Student: The target is a NUDIX domain-containing protein from Gammaproteobacteria, possibly just one domain of it, and the binder is an 89-residue minibinder.

Target sequence: MSSAEVLASVDIVALRLNPGHGLELLLIRRAQAPFAGQWALPGVLVNGRSADHSLDDAAVRALRDKARLEPAYLEQVATVGNAVRDPRGWSLSVFYLVLV

Starting binder: MVVLRIRVTRDPRGGRYRIEATLVPDDDDDDDDDDVEEFLTIVLEVPDDGDDAEVAEAIESLLRSQGGPSDVLRDIAIALVIVLRRLLK

Predicted complex (target, then binder):
Amino acid sequence: MSSAEVLASVDIVALRLNPGHGLELLLIRRAQAPFAGQWALPGVLVNGRSADHSLDDAAVRALRDKARLEPAYLEQVATVGNAVRDPRGWSLSVFYLVLV
Amino acid sequence: MVVLRIRVTRDPRGGRYRIEATLVPDDDDDDDDDDVEEFLTIVLEVPDDGDDAEVAEAIESLLRSQGGPSDVLRDIAIALVIVLRRLLK
């Protein structure tokens, strides 16, 4: 396997039980302007060259950089990969359940 | 940042899940933003047959019909399926 044409990312399903309001899933905006922004899960591409020594490292980094949160619990819950989920090409993502 | 508040009920007569998802502001991160926060309430009814792929596709299709950006809707749909699996079992 000599090709580097598969993008690998993690995406965070960050849940919080908010008393009085129930279950909340965190989404972030991709841009500052409200209507120009897209809602997305917090997520990052895995940076195996310098930042991430494991998938857990990437998930923690995604929470810290994108949401300014510290996880109390992390669990890998799904891996989705194919050629169509990202318009830029073949990609996979490991989805983490995070309780905050 | 925003949160999606999720309320799921099972209709015992209809064999469907009713998903109410409301976008609300989470917290105030040194807000520079005087705009009214965007609130969206999504009501989905999906089959309760337990097929994750069918549920995710139904959720994605409904979100797309609401005008959401295509790149992120699949990930949000997957997240909702994960939540449904954890909560409805």
């Amino acid at each position: 396997m000599s090709s580097a044409e598969v993008l690998a990312s993690v995406d965070i399903v960050a849940l919080r039980l908010n008393p009085g309001h129930g279950l909340e899933l965190l989404l972030i905006r991709r841009a500052q302007a409200p209507f120009a922004g897209q809602w997305a899960l917090p997520g990052v591409l895995v940076n195996g060259r310098s930042a991430d020594h494991s998938l857990d490292d990437a998930a923690v980094r995604a929470l810290r950089d994108k949401a300014r949160l510290e996880p109390a619990y992390l669990e890998q819950v799904a891996t989705v990969g194919n050629a169509v989920r990202d318009p830029r090409g073949w990609s996979l993502s490991v989805f983490y359940l995070v309780l905050v | 940042m925003v949160v999606l508040r999720i309320r799921v009920t099972r209709d015992p007569r209809g064999g469907r899940y009713r998903i109410e998802a409301t976008l609300v502001p989470d917290d105030d991160d040194d807000d520079d933003d005087d705009d009214v926060e965007e609130f969206l309430t999504i009501v989905l009814e999906v089959p309760d047959d337990g097929d994750d792929a069918e549920v995710a596709e139904a959720i994605e299709s409904l979100l797309r019909s609401q005008g959401g950006p295509s790149d992120v809707l699949r990930d949000i749909a997957i997240a909702l399926v994960i939540v449904l699996r954890r909560l409805l079992k």

Where do they meet?

Tutor: Mostly on the target's strands. The binder's first strand pairs with target L23, L25 and L27 through backbone hydrogen bonds, and its second helix lies over target V13, L15, V77, V80 and F95. All structures and outcomes here are computed predictions, not measurements. Each mutant is built on the running best and compared with it.

Student: Binder I78 rests on target V80 and F95, while D33 and E38 have no lasting target contact. Do D33S, E38L and I78V hurt binding?

Tutor: No, predicted binding is essentially unchanged, so the starting design stays. V78 keeps the same partners, suggesting that a smaller branched hydrophobe can serve here. S33 and L38 stay clear of the target.

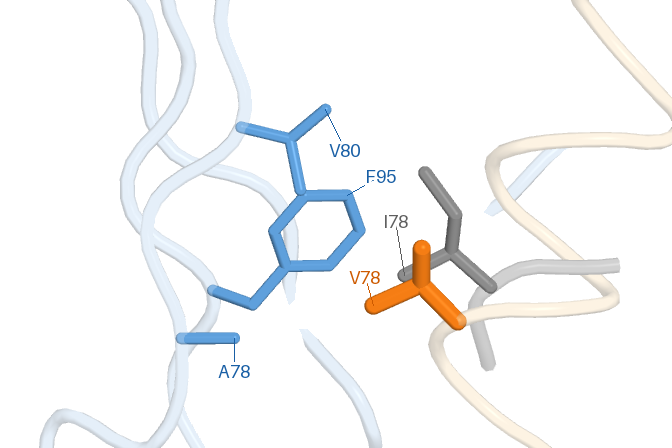
I78V near target V80 and F95, with the old side chain gray, the new one orange and target residues blue. Dashes in these pictures mark polar contacts in a single prediction; only those that persist from model to model count as bonds in the text.

Student: Give a verdict on I6D, L23K and I82Y. Binder I6 pairs with target L23, the binder's own L23 grazes target L27 and W39, and I82 contacts target V77.

Tutor: Looser, by prediction, with no reliable placement of the binder. Charges replacing hydrophobes might unsettle its fold, or tyrosine might crowd the interface, but the effects can't be separated.

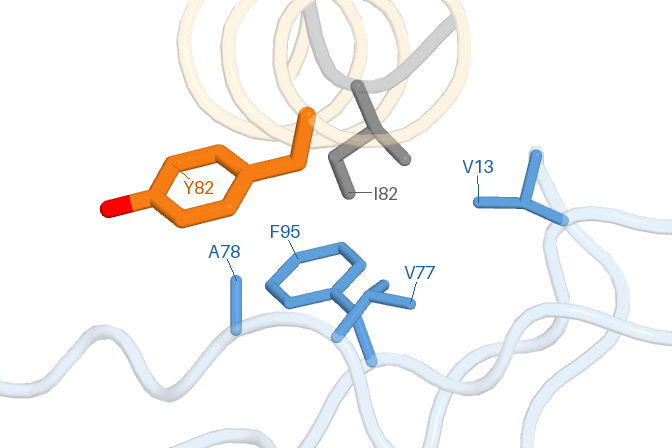
I82Y with target V13, V77, A78 and F95.

Student: Binder M1 touches target L26, I28 and A67, and D26 forms a salt bridge with target R16. With M1W and D26Q, is binding predicted to drop?

Tutor: No, it should stay level, and neither is kept. W1 contacts target L26 and L69 and hydrogen-bonds to the A67 backbone, while Q26 hydrogen-bonds to R16. Binder V2 and V3 lose some packing, so gains and losses may cancel.

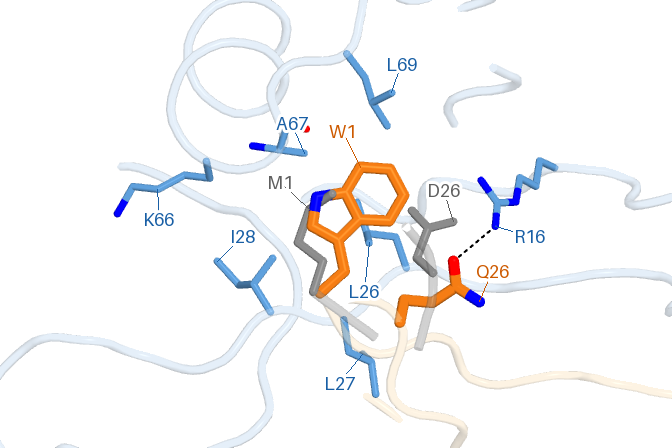
M1W and D26Q with target R16, L26, I28, A67 and L69.

Student: Binder L4 pairs with target L25 and packs against it, and I82 sits on target V77. Do L4A and I82K hurt?

Tutor: Yes, predicted binding suffers, and the binder's position becomes uncertain. Alanine removes hydrophobic bulk and lysine brings charge to a nonpolar patch; either could be responsible.

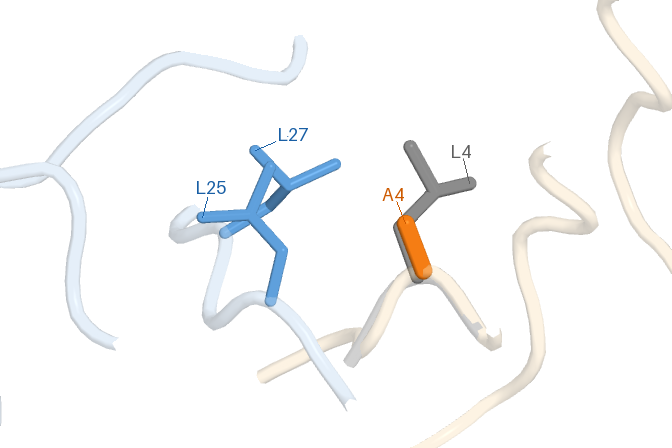
L4A beside target L25 and L27.

Student: Tighter, looser or the same for R5Y, D33Y and D35E? Binder R5 hydrogen-bonds to target H21 and salt-bridges E24; the aspartates have no steady partners.

Tutor: Looser is the prediction, without a trustworthy bound structure. Tyrosine cannot make that salt bridge, so R5Y is my suspect, though it isn't tested alone.

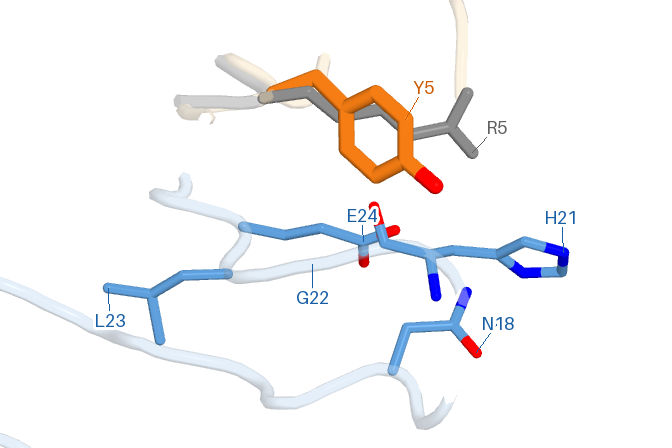
R5Y near target H21 and E24.

Student: Assume D71P, V72D and L80A go in. Binder D71 brushes target Q38, V72 lies on target A40, and L80 has no regular contact. Should binding drop?

Tutor: No, it's predicted to rise, and this becomes the running best. P71 nestles against target F35 and P87, D72 keeps A40 and adds a salt bridge to R30, and A80 just reaches L25. Proline and aspartate both suit the start of a helix, which may also help. The credit belongs to the set.

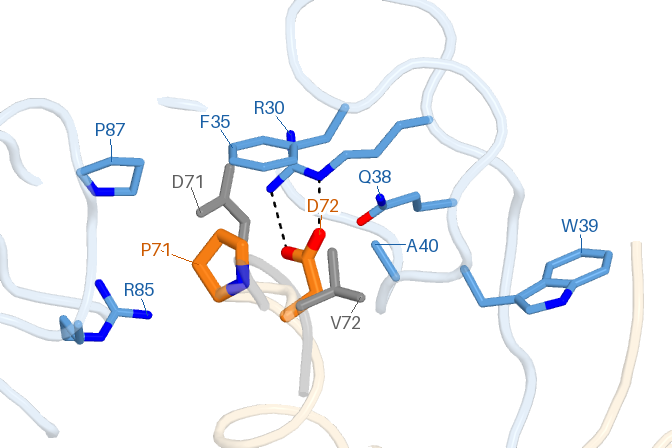
V72D and D71P with target R30, F35, A40 and P87.

Student: Do V2T, D31N and L73V hurt? Binder V2 pairs with target L27 and packs against L27 and W39; the others make no steady contact.

Tutor: Yes, modelled binding weakens. T2 retains the backbone bond and W39 but loses its packing on L27, while N31 and V73 remain unengaged. Threonine's hydroxyl may suit this greasy spot poorly, despite new contacts from binder S70 and I76.

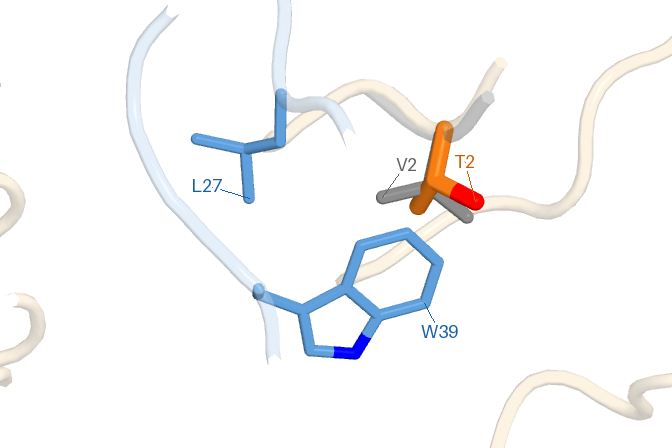
V2T beside target L27 and W39.

Student: Your verdict on L23Y, I78M and R86I? Binder L23 skims target L27 and W39, I78 covers target V80 and F95, and R86 salt-bridges target E75.

Tutor: Predicted looser. Y23 now packs against L27 and W39, M78 keeps its partners, and I86 trades the salt bridge for target L97. Binder D72 also stops packing against target R30. The added hydrophobic contact may not repay these losses.

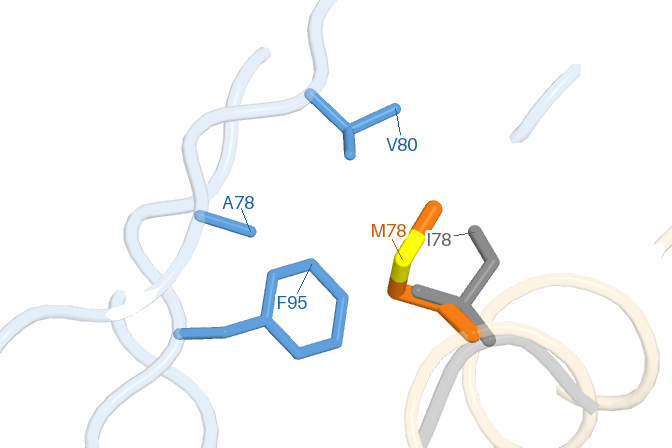
I78M with target A78, V80 and F95.

Student: Suppose V2T comes with P47A and I78R. Binder V2 lies on target L27 and W39, I78 on V80 and F95, and P47 has no stable partner. Is a drop predicted?

Tutor: Yes, a drop. T2 again loses its L27 packing, and binder M1 and V3 lose contact with target A67 and L26, respectively. A47 stays unengaged, and R78 still touches V80 and F95. Polarity at either hydrophobic site could be the cost.

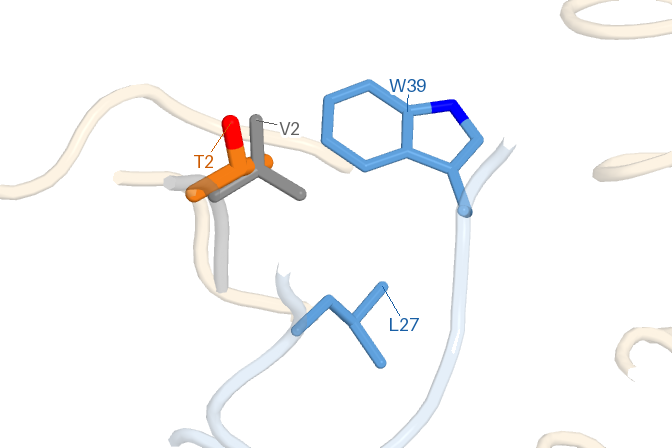
V2T with target L27 and W39.

Student: Do R5Y, D72P and A79L hurt? Binder R5 salt-bridges target E24, D72 does likewise with R30, and A79 sits against target V13, L25 and L41.

Tutor: Yes, predicted binding falls sharply, and no dependable arrangement emerges. The mutant gives up the charges behind those salt bridges, and leucine may overfill the space that alanine occupies.

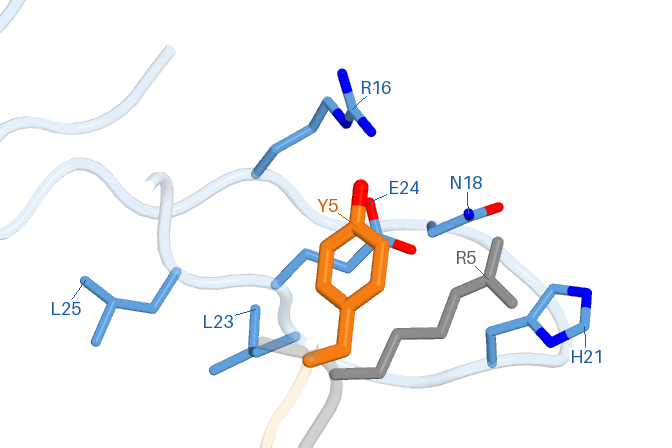
R5Y, overlaid on the earlier design's pose, near target H21 and E24.

Student: What's the verdict on V3L, I6W and S70L? Binder V3 touches target E24 and L26, I6 pairs with target L23, and S70 hydrogen-bonds to target Q38.

Tutor: Much looser in the prediction, with the binding position unresolved. Valine and isoleucine favor strands, so replacing them might disturb the pairing, and leucine lacks serine's hydroxyl. No single cause stands out.

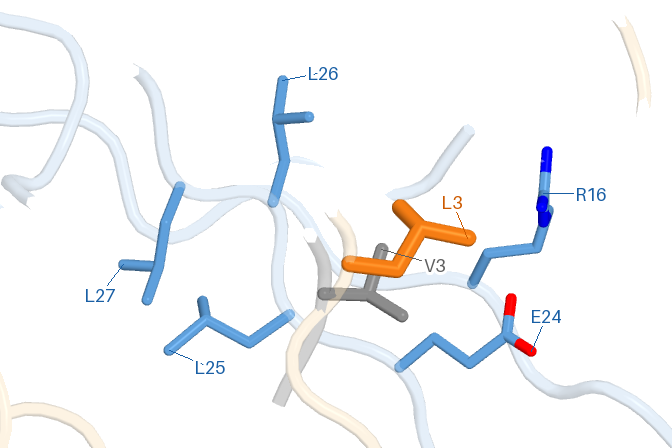
V3L with target E24, L25 and L26.

Student: Assume D26K, D31N and V83A. Binder D26 salt-bridges target R16, V83 contacts target L15 and L23, and D31 has no steady partner. Is binding expected to drop?

Tutor: No, it's predicted to rise, giving a new running best. K26 packs against target L26 but sits near the like-charged R16, and N31 stays unengaged. A83 keeps L15, and binder I82 now reaches target V13. Perhaps alanine lets the helix settle closer, though that isn't isolated. The R16 salt bridge appears dispensable.

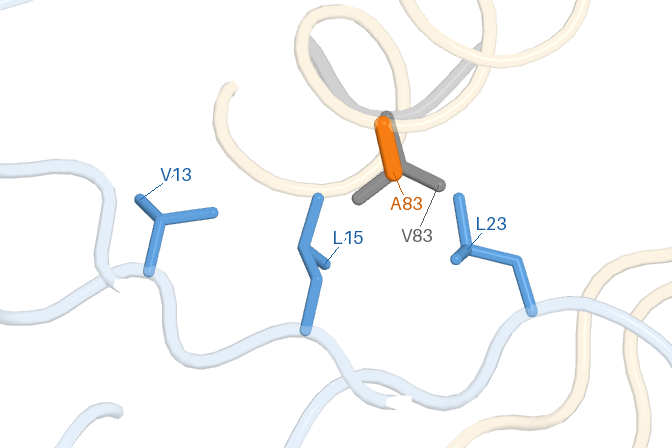
V83A with target V13, L15 and L23.

Student: Do L4V, K26H and A83L hurt? Binder L4 pairs with and leans on target L25, K26 touches target L26 near R16, and A83 meets target L15.

Tutor: Yes, a large loss is predicted, with no convincing docked structure. Both mutants that shrink binder L4 fare poorly, and leucine at 83 may prop the helix away. Both are inferences from mixed changes.

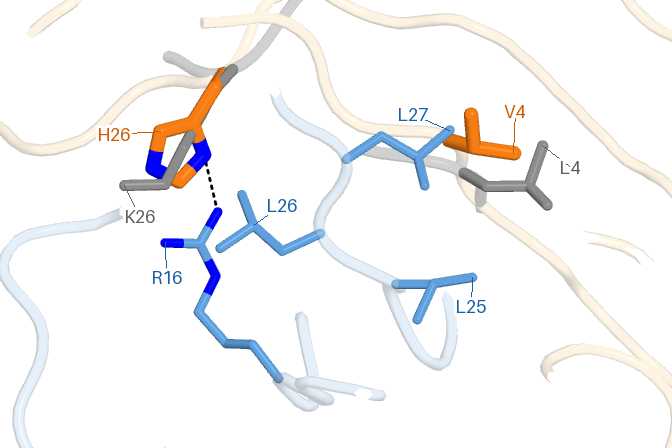
L4V and K26H with target R16, L25, L26 and L27.

Student: Give a verdict on R7P, D32N and R86Y. Binder R7 hydrogen-bonds to the backbone of target G20 and H21, R86 salt-bridges target E75, and D32 has no lasting contact.

Tutor: Far looser, as computed. P7 only grazes H21, Y86 lies on target L97 and L99, and N32 remains unengaged. Binder V3 also loses target L26. Proline probably disrupts the strand, and once again new packing at 86 accompanies a lost salt bridge and a poorer result.

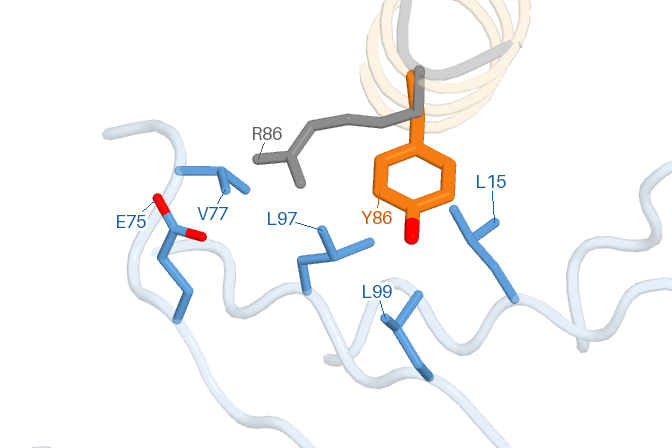
R86Y with target E75, L97 and L99.

Student: In the running best, binder F39 brushes target W39, D72 rests on target A40, and L87 on target L23. With F39L, D72A and L87M, is a drop predicted?

Tutor: Yes, predicted binding drops. L39 loses its light contact, A72 and M87 keep their partners, and binder I82 loses target V13. Those shifts explain little. D72 shows no R30 salt bridge in this running best, so I can't blame losing one.

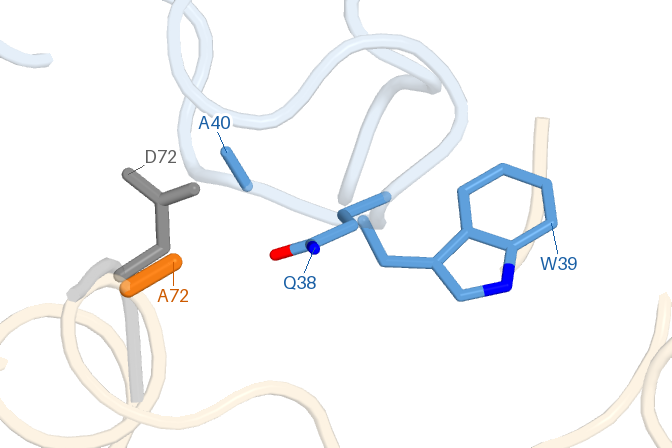
D72A near target Q38, W39 and A40.

Student: Binder G68 sits in a loop without a steady target contact. Does G68M alone hurt?

Tutor: No, it's predicted to help, and it joins the running best. M68 packs against target W39, and binder S70 gains a hydrogen bond to that residue's backbone. Methionine's flexible, nonpolar side chain probably suits the broad indole ring. Here the credit goes to one mutation.

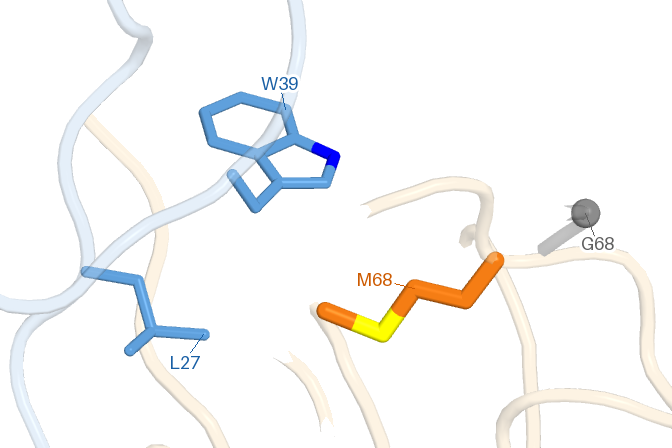
G68M near target L27 and W39, with the old binder overlaid on the new pose.

Student: And the verdict on I78R alone, where the isoleucine covers target V80 and F95?

Tutor: Predicted to be far looser. R78 touches the same residues, and binder R86 even gains target L97, so the contacts alone don't explain it. The likely cost is holding a charge against a hydrophobic surface. That also fits the valine mutant staying level and the earlier arginine mutant losing ground.

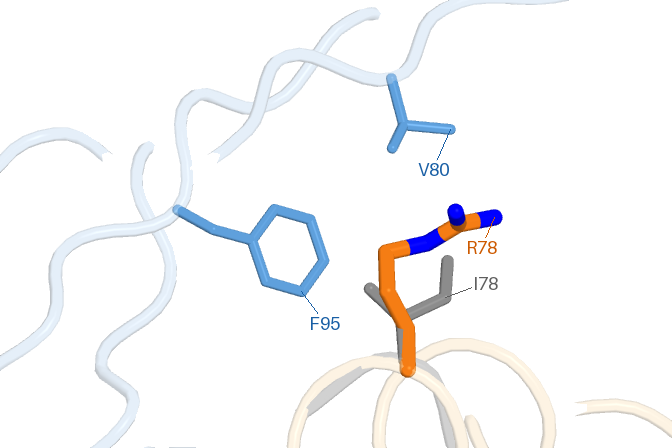
I78R beside target V80 and F95.

Student: Assume P69E and S70G. Binder P69 skims target Q38, and S70 hydrogen-bonds to the backbone of target W39. Is binding predicted to drop?

Tutor: No, it's predicted to rise, and both are kept. E69 and G70 only brush Q38 and the hydrogen bond goes, but binder I76 gains packing against W39. A more flexible loop may let the helix settle, which leucine at 70 might not allow.

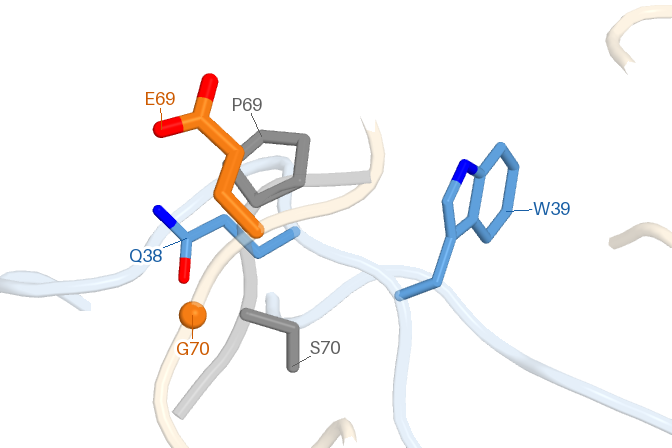
P69E and S70G near target Q38 and W39.

Student: Which design is best overall?

Tutor: That one, carrying D26K, D31N, G68M, P69E, S70G, D71P, V72D, L80A and V83A. Its modelled interface is confident, and its predicted binding is far better than the starting design's.

Final binder: MVVLRIRVTRDPRGGRYRIEATLVPKDDDDNDDDDVEEFLTIVLEVPDDGDDAEVAEAIESLLRSQGMEGPDLRDIAIAAVIALRRLLK

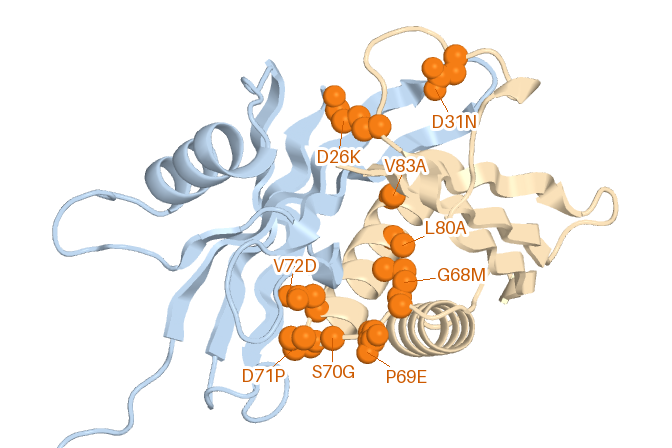
The final complex, with the target pale blue, the binder pale orange and side chains that differ from the start as orange spheres.

Student: So what does this target want from a binder?

Tutor: The predictions favor a strand paired with target L23, L25 and L27, using hydrophobic binder V2, L4 and I6, with R5 reaching target E24 and R7 the G20 backbone. Along the binder's helix, they favor branched hydrophobes at 78 and 82 over target V80, F95 and V77, and small alanines at 79 and 83 facing target V13 and L15. Around these, binder D72, D75 and R86 meet the opposite charges of target R30, R85 and E75. In the loop, they favor M68 on target W39, a flexible G70, and P71 against target F35 and P87.

The clearest thing to avoid is arginine at binder position 78. With less certainty, since these mutations come in groups, the predictions also disfavor threonine at 2, a smaller residue at 4, proline in the pairing strand, lysine or tyrosine at 82, leucine at 79 or 83, and trading the arginines at 5 or 86 for uncharged side chains.